Researcher: The target is a RelE/StbE family mRNA interferase toxin, from a type II toxin-antitoxin system of Hyphomicrobiales. Its site spans a long loop near the N terminus, neighbouring helices and a short loop near the C terminus. The binder is an antibody Fv, numbered sequentially along each chain.

Target sequence: MPTRTRTAVYPCATSGKSSALNISFTADALADLENIHGFISEHDRQSAQNTIARILQSIAMLEQFPLIGRPGRVRSTRELTIPGLPYFAVYRIASETEVDVIGVLHTRMIYPRQDH

Starting Fv: VH: DVQLQESGPSLVKPSQTLSLTCSVTGDSVSKRASSWIRKFPGNRLEYMGYVDSDGDATYNPSLKSRISITRDTSKNQYYLDLNSVTTEDTATYYCANRGVAYWGQGTLVTVSA VL: DIVLTQSPATLSVTPGNSVSLSCRASQSVLDFLHWYQQKSHESPRLLIKAAFMLLSGIPSRFSGSGSGTDFTLSINSVETEDFGMYFCQQSYSELETFGGGTKLEIK

In silico complex, binder last:
Amino acid sequence: MPTRTRTAVYPCATSGKSSALNISFTADALADLENIHGFISEHDRQSAQNTIARILQSIAMLEQFPLIGRPGRVRSTRELTIPGLPYFAVYRIASETEVDVIGVLHTRMIYPRQDH
Amino acid sequence: DVQLQESGPSLVKPSQTLSLTCSVTGDSVSKRASSWIRKFPGNRLEYMGYVDSDGDATYNPSLKSRISITRDTSKNQYYLDLNSVTTEDTATYYCANRGVAYWGQGTLVTVSA
Amino acid sequence: DIVLTQSPATLSVTPGNSVSLSCRASQSVLDFLHWYQQKSHESPRLLIKAAFMLLSGIPSRFSGSGSGTDFTLSINSVETEDFGMYFCQQSYSELETFGGGTKLEIK
């Protein structure tokens, strides 16, 4: 399945360890995060910032624990529920060293999506 | 564990090609994106580009017609070629993984007429 | 290109005092903003990733805050080993960029 161009990366928190995975975010995943931020910040910018921070902190766990998400609804993907928030991240293990986050969705949204 | 080491000439004449090698130990260039970054006199950092684990390169548009980043997976090395250098290309050159969390020690390259 | 503007260019401080360093992005980078320290004759060292995540082994006197376009690195009670250059870097776009740096020096 073709992937969108990767546009963002996390620096590896465990630099120097060959087993840690880099985390990349696709354009769709970044747009999802921007939409979440925009929706919440209409009334509470601090809450929007806190929500994005919690999502990204949960995703950062994939550096060391890429299998903590459940097998996803789309073949070859996994889904990571964000604790305490109505969001999940969709990702795939792209290689021995790379995780691609391909979406961040509200648990009540229709997935797989049709409009991206 | 993982070590990156830059090597190459410390002096290059204007109009020549600057060629540097990054030797990687403790990890594989076939598995990670590999980047070049330079620091100019005056401490400005510039991200030059990277080659990904598939061998595809992405370059800073400001360097686009002059730069090539390639790799040799059998030697576990990757390379920077910068054509048509001027004195403005004098800098300390670093290799790093793309996350830029792990850097080599850097090598100073002076371009002098 | 996403331009990162760091201020001040130079910050003089007496050890024991606290400081804040600013980084402003020309457009939103969400939380994809990272802070590096570089001491003389050393390679840059990552201190904070994703605006606020302190790396293992970095002293707790360092902290980061901000999101979107305005970011701050704070050093609580500066120690003598903290003097050097500090850079912000964004990884939001495929072409990563760095700020111009802030030099932290002894007053």
């Amino acid at each position: 399945m073709p992937t969108r161009t990767r546009t963002a990366v996390y620096p590896c928190a465990t630099s120097g360890k060959s087993s840690a995975l880099n985390i990349s975010f696709t354009a769709d995943a970044l747009a999802d995060l921007e939409n979440i931020h925009g929706f919440i910040s209409e009334h509470d910018r601090q809450s929007a910032q806190n929500t994005i921070a919690r999502i990204l902190q949960s995703i950062a766990m994939l550096e060391q624990f890429p299998l903590i998400g459940r097998p996803g609804r789309v073949r070859s993907t996994r889904e990571l529920t964000i604790p305490g928030l109505p969001y999940f991240a969709v990702y795939r293990i792209a290689s021995e060293t790379e995780v691609d986050v391909i979406g961040v969705l509200h648990t009540r949204m229709i997935y797989p999506r049709q409009d991206h | 564990d993982v070590q990156l080491q830059e090597s190459g000439p410390s002096l290059v004449k204007p109009s020549q090609t600057l060629s540097l090698t990054c030797s990687v130990t403790g990890d594989s260039v076939s598995k990670r994106a590999s980047s070049w970054i330079r620091k100019f006199p005056g401490n400005r950092l510039e991200y030059m580009g990277y080659v990904d684990s598939d061998g595809d390169a992405t370059y800073n548009p400001s360097l686009k017609s002059r730069i090539s980043i390639t790799r040799d997976t059998s030697k576990n090395q990757y390379y920077l070629d910068l054509n048509s250098v001027t004195t403005e290309d004098t800098a300390t050159y670093y290799c790093a993984n793309r996350g830029v969390a792990y850097w080599g020690q850097g090598t100073l390259v002076t371009v002098s007429a | 290109d996403i331009v990162l503007t760091q201020s001040p260019a130079t910050l003089s401080v007496t050890p024991g005092n606290s400081v804040s360093l600013s980084c402003r992005a020309s457009q939103s980078v969400l939380d994809f903003l990272h802070w590096y320290q570089q001491k003389s004759h050393e390679s840059p060292r990552l201190l904070i990733k994703a605006a606020f995540m302190l790396l293992s082994g970095i002293p707790s006197r360092f902290s980061g805050s901000g999101s979107g376009t305005d970011f701050t690195l704070s050093i609580n009670s500066v120690e003598t080993e903290d003097f050097g250059m500090y850079f912000c870097q964004q990884s939001y776009s495929e072409l990563e960029t760095f700020g111009g740096g802030t030099k932290l020096e002894i007053k």

Modeller: The structures and outcomes are all computed, so each verdict reflects a predicted interface and not an experiment. Every round edits the best design so far, the incumbent, and is judged against it.

Researcher: What does heavy-chain G99E do in CDR-H3?

Modeller: It is predicted to bind more tightly and becomes the incumbent. Glycine only grazes target Y10 and P11. Glutamate lies against V9, Y10, P11 and N22, and hydrogen-bonds to N22. Filling that space probably outweighs the lost packing between heavy-chain K31 and target T97.

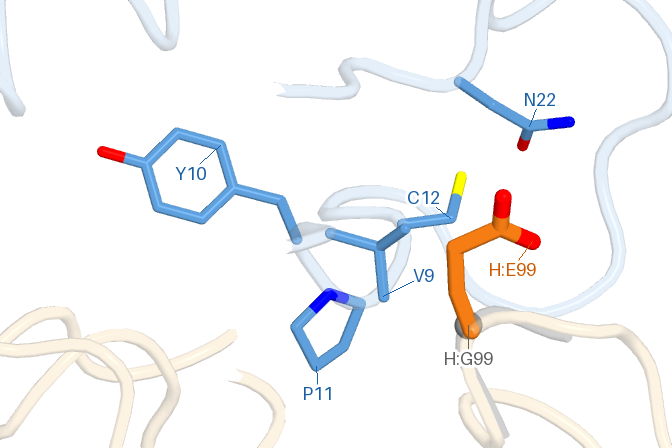
Heavy-chain G99E, with the old residue in gray, the new one in orange, and target V9, Y10, P11, C12 and N22 in blue. Dashes in these pictures mark polar contacts in a single prediction; some don't hold up in repeat predictions, and the text doesn't count them.

Researcher: And light-chain H34R, in CDR-L1?

Modeller: That scores far below the incumbent and is dropped. Histidine rests against target P11. The arginine variant cannot be placed reliably, so I can only infer that a long, charged side chain fits poorly beside that proline.

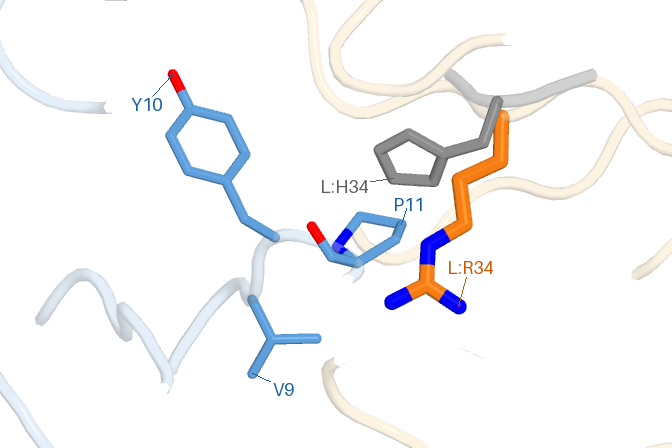
Light-chain H34R, laid onto the earlier pose, with target V9, Y10 and P11.

Researcher: How about light-chain S91R, in CDR-L3?

Modeller: Predicted affinity is much lower, so serine stays. It touches target V9 and hydrogen-bonds to that residue's backbone through both its own backbone and its hydroxyl. The variant's pose is uncertain, but arginine may be too bulky for so close an approach.

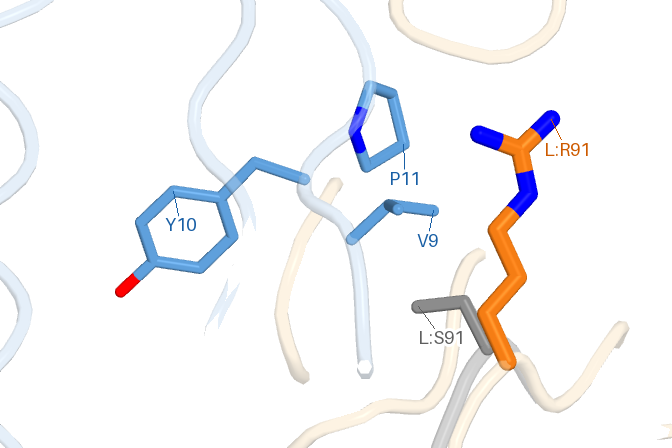
Light-chain S91R, superimposed on the earlier pose, with target V9, Y10 and P11.

Researcher: What happens with heavy-chain R32G, in CDR-H1?

Modeller: It is expected to hurt badly and is not kept. Arginine hydrogen-bonds to target N22 and the backbones of S18 and A20, while leaning on T97. Glycine holds none of these contacts, which suggests an anchor is gone. Elsewhere, light-chain F32 trades target Y10 for L33.

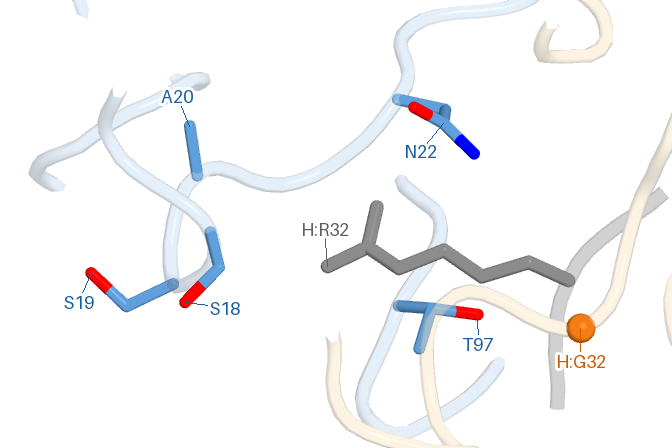
Heavy-chain R32G with target S18, S19, A20, N22 and T97.

Researcher: And light-chain D31G, in CDR-L1?

Modeller: This scores above the incumbent and replaces it. Aspartate sits against target L56, whereas glycine just brushes I52 and L56. Other light-chain residues gain contacts: F32 with target L33, M53 with Y10, and S67 through a hydrogen bond to H37. Removing a charge from this hydrophobic surface plausibly lets the light chain settle better.

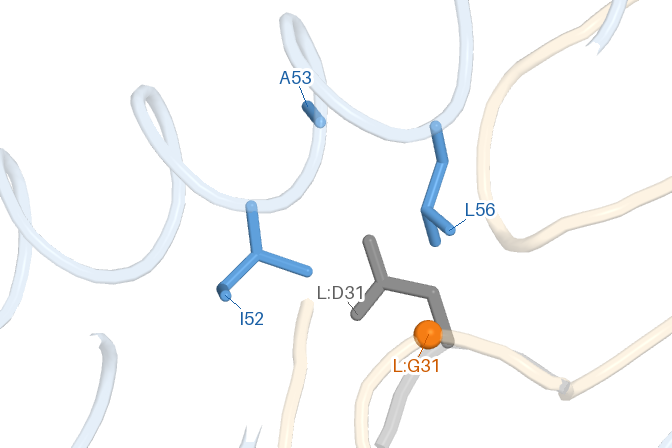
Light-chain D31G with target I52, A53 and L56.

Researcher: What does heavy-chain R32I give?

Modeller: The variant is predicted to bind more weakly, so arginine remains. Isoleucine finds no lasting contact, and heavy-chain K31 loses its packing against target E96. Like glycine, isoleucine has no side-chain donors for target S18, A20 and N22, which likely explains both results.

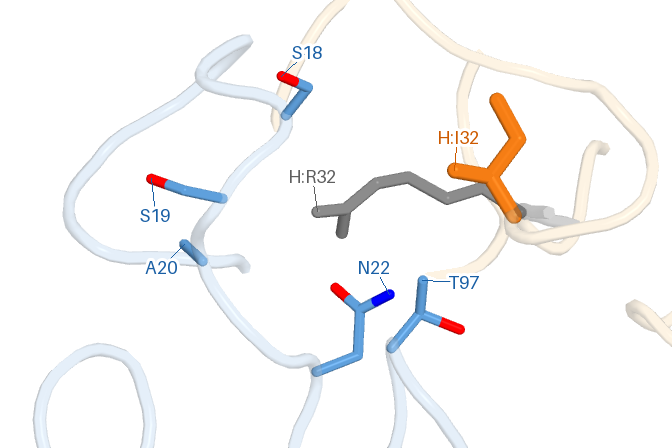
Heavy-chain R32I with target S18, S19, A20, N22 and T97.

Researcher: How does light-chain F32V fare in CDR-L1?

Modeller: It scores far below the incumbent and is discarded. The phenylalanine ring spans a largely hydrophobic patch of target A8, Y10, F25, L30 and L33. No dependable pose emerges with valine, which is presumably too short to cover that surface.

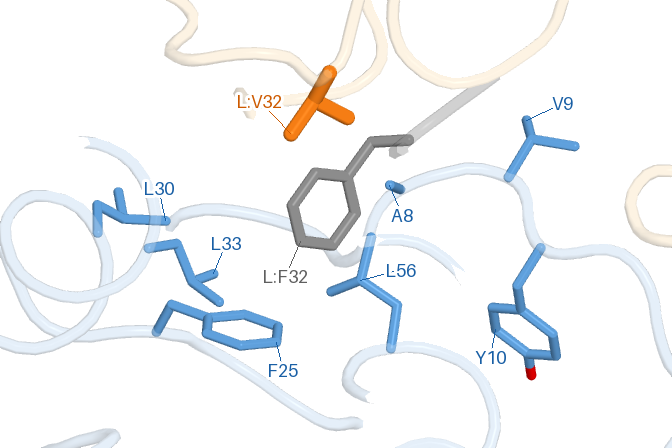
Light-chain F32V, laid onto the earlier pose, with target residues including A8, Y10, F25, L30 and L33.

Researcher: What about light-chain Y92I, in CDR-L3?

Modeller: Predicted affinity is about the same, and the incumbent stands. Isoleucine preserves tyrosine's contact with target L30 but gives up its hydrogen bond to E34, while heavy-chain E99 loses its packing with target P11. The hydrogen bond apparently adds little overall.

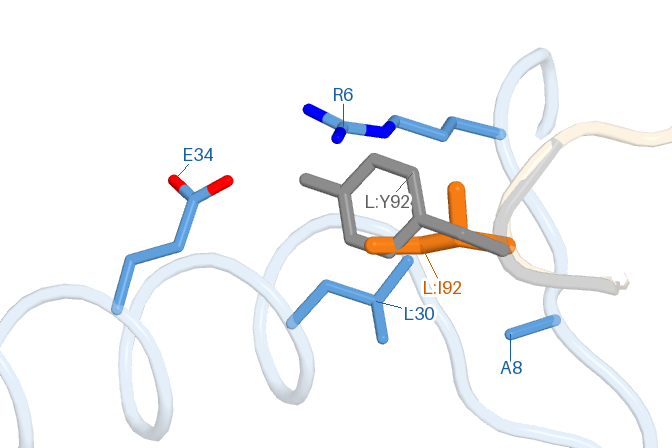
Light-chain Y92I with target R6, A8, L30 and E34.

Researcher: And light-chain L30I, in CDR-L1?

Modeller: That edit is expected to help, and it is carried forward. Leucine contacts target L33 and E34; isoleucine keeps both and also reaches I52. The two are equal in size, so branching nearer the backbone seems to match this helical surface better.

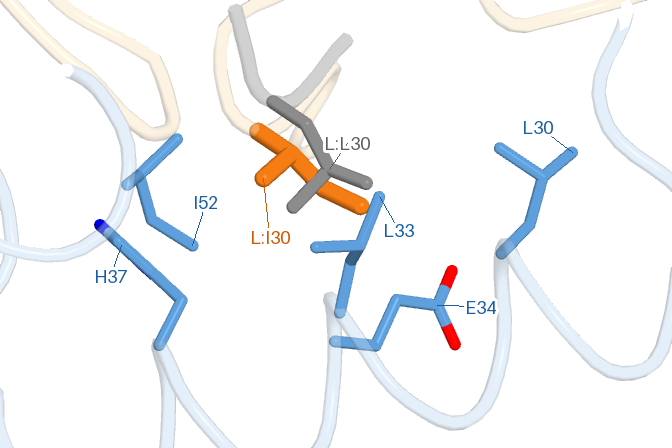
Light-chain L30I with target L30, L33, E34, H37 and I52.

Researcher: What does heavy-chain S30A do in CDR-H1?

Modeller: It scores about level with the incumbent and is not adopted. Neither serine nor alanine engages the target consistently, so removing the hydroxyl costs no evident interaction.

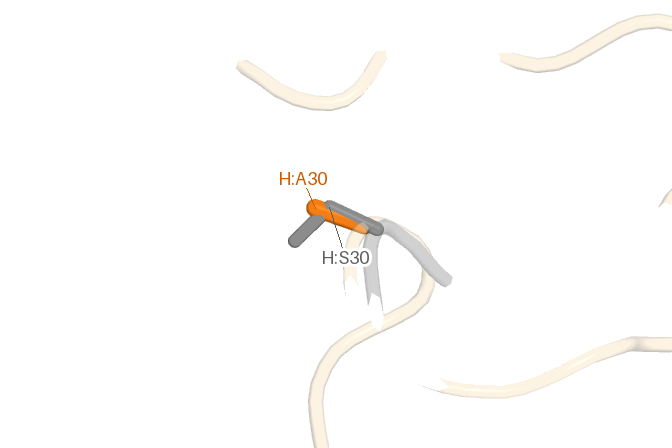
Heavy-chain S30A, with no target residue near enough to draw.

Researcher: How about light-chain I30F?

Modeller: It is predicted to bind much more weakly, so isoleucine stays. Phenylalanine retains target E34 but exchanges L33 and I52 for H37. Light-chain M53 also loses target L56, and two hydrogen bonds disappear: light-chain G66 to target Q49, and light-chain S67 to target H37. The ring probably overfills a space that suits leucine or isoleucine, disturbing nearby contacts.

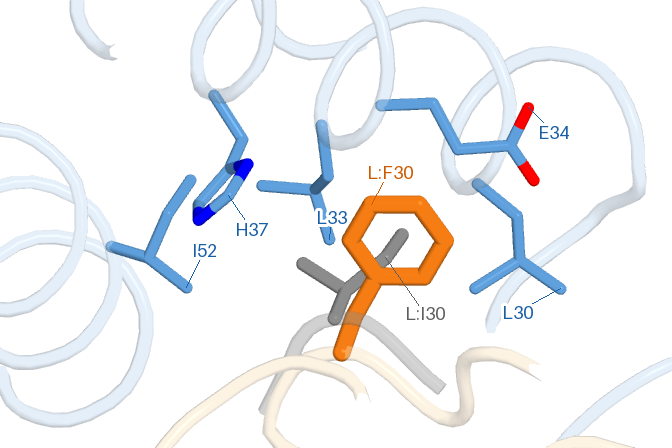
Light-chain I30F with target L30, L33, E34, H37 and I52.

Researcher: And heavy-chain K31R, in CDR-H1?

Modeller: Predicted affinity is essentially unchanged, and lysine is retained. Arginine keeps the salt bridge to target E96, along with the backbone hydrogen bond and packing at T97, though not the packing at E96. Either positive side chain appears to serve.

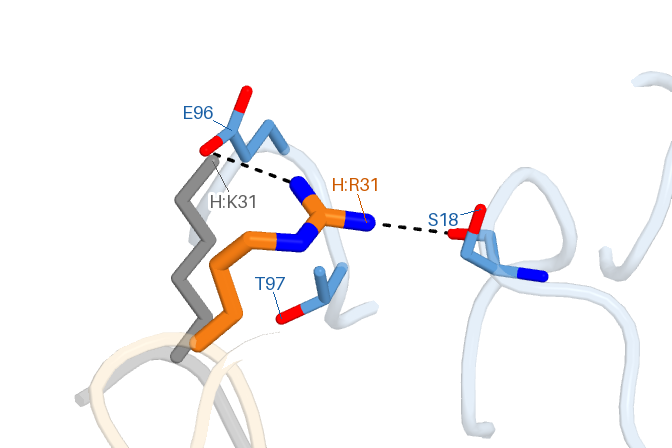
Heavy-chain K31R with target S18, E96 and T97.

Researcher: What happens with light-chain K49M, in the framework?

Modeller: It is expected to hurt greatly and is rejected. Lysine lies against target P11 and forms a salt bridge with E63, while methionine makes no stable contact. The pose shifts, and heavy-chain K31, R32 and E99 lose packing against target E96, T97 and N22, respectively. Methionine is similarly slender but neutral, suggesting that the charge helps position the whole Fv.

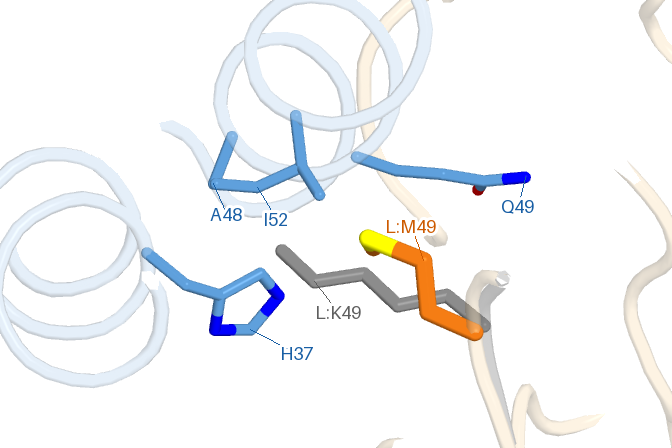
Light-chain K49M, with the old binder laid onto the new pose and target H37, A48, Q49 and I52 drawn.

Researcher: How does light-chain E94D fare in CDR-L3?

Modeller: It scores about the same, leaving the incumbent in place. Glutamate skims target R4 and R6, and aspartate skims R6 and T7. With the charge preserved and contact so light, length seems to matter little.

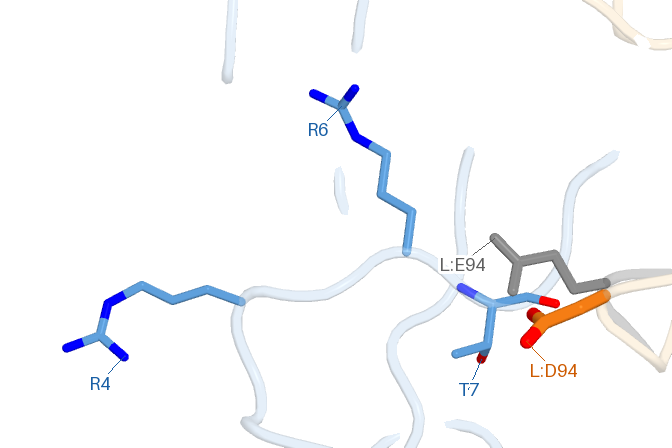
Light-chain E94D with target R4, R6 and T7.

Researcher: And light-chain S91L?

Modeller: Predicted affinity is lower, so the edit is dropped. In this incumbent, serine only grazes target T7, A8 and Y10. Leucine gains contact with V9, and light-chain L55 meets target T14. However, heavy-chain K31 loses its salt bridge and packing with target E96, and heavy-chain R32 loses target T97. As may be true for arginine here, extra bulk seems to interfere with how the Fv sits.

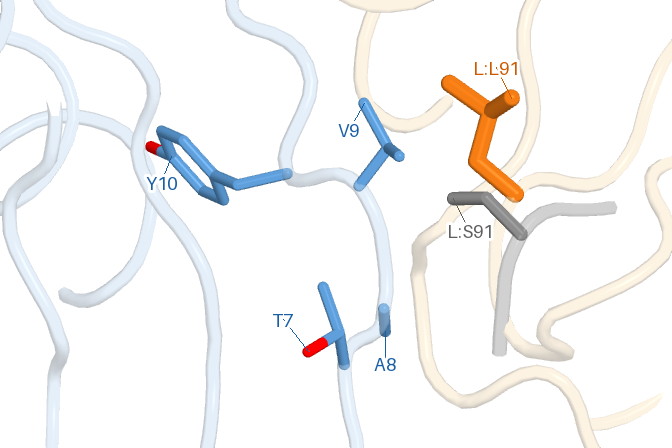
Light-chain S91L with target T7, A8, V9 and Y10.

Researcher: Which design comes out best overall?

Modeller: The one carrying heavy-chain G99E with light-chain D31G and L30I. It is predicted to bind far more tightly than the start, and its interface is modelled with confidence.

Final Fv: VH: DVQLQESGPSLVKPSQTLSLTCSVTGDSVSKRASSWIRKFPGNRLEYMGYVDSDGDATYNPSLKSRISITRDTSKNQYYLDLNSVTTEDTATYYCANREVAYWGQGTLVTVSA VL: DIVLTQSPATLSVTPGNSVSLSCRASQSVIGFLHWYQQKSHESPRLLIKAAFMLLSGIPSRFSGSGSGTDFTLSINSVETEDFGMYFCQQSYSELETFGGGTKLEIK

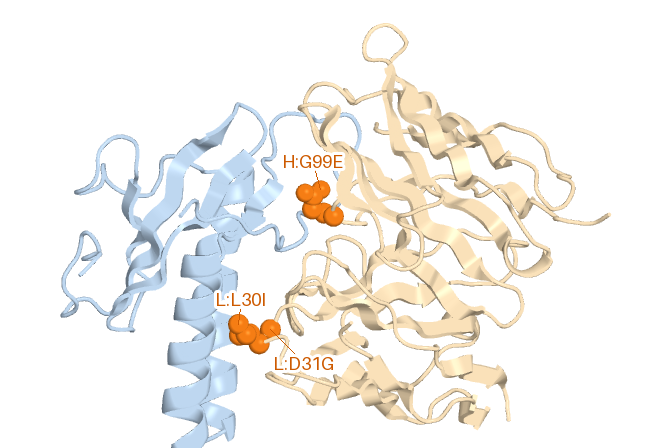
The final complex, with the target pale blue, the binder pale orange and the side chains that differ from the start as orange spheres.

Researcher: So what does this target want from a binder?

Modeller: On the heavy chain, the predictions favor polar anchors: lysine or arginine at 31 for target E96, and arginine at 32 for hydrogen bonds to target S18, A20 and N22. Glutamate is preferred to glycine at heavy-chain 99, against target Y10 and N22, despite the like charge of target E98 nearby.

On the light chain, they favor a well-fitted hydrophobic face toward the helices: isoleucine at 30, glycine over aspartate at 31, and phenylalanine at 32, with tyrosine or isoleucine at 92. Light-chain K49 supplies the positive charge for target E63. Light-chain F52, M53, G66 and S67 also meet the helices, though no edit tests them.

The predictions argue against stripping the charged side chains from heavy-chain R32 or light-chain K49, shrinking light-chain F32, or crowding the light chain with phenylalanine at 30, arginine at 34 or a large residue at 91.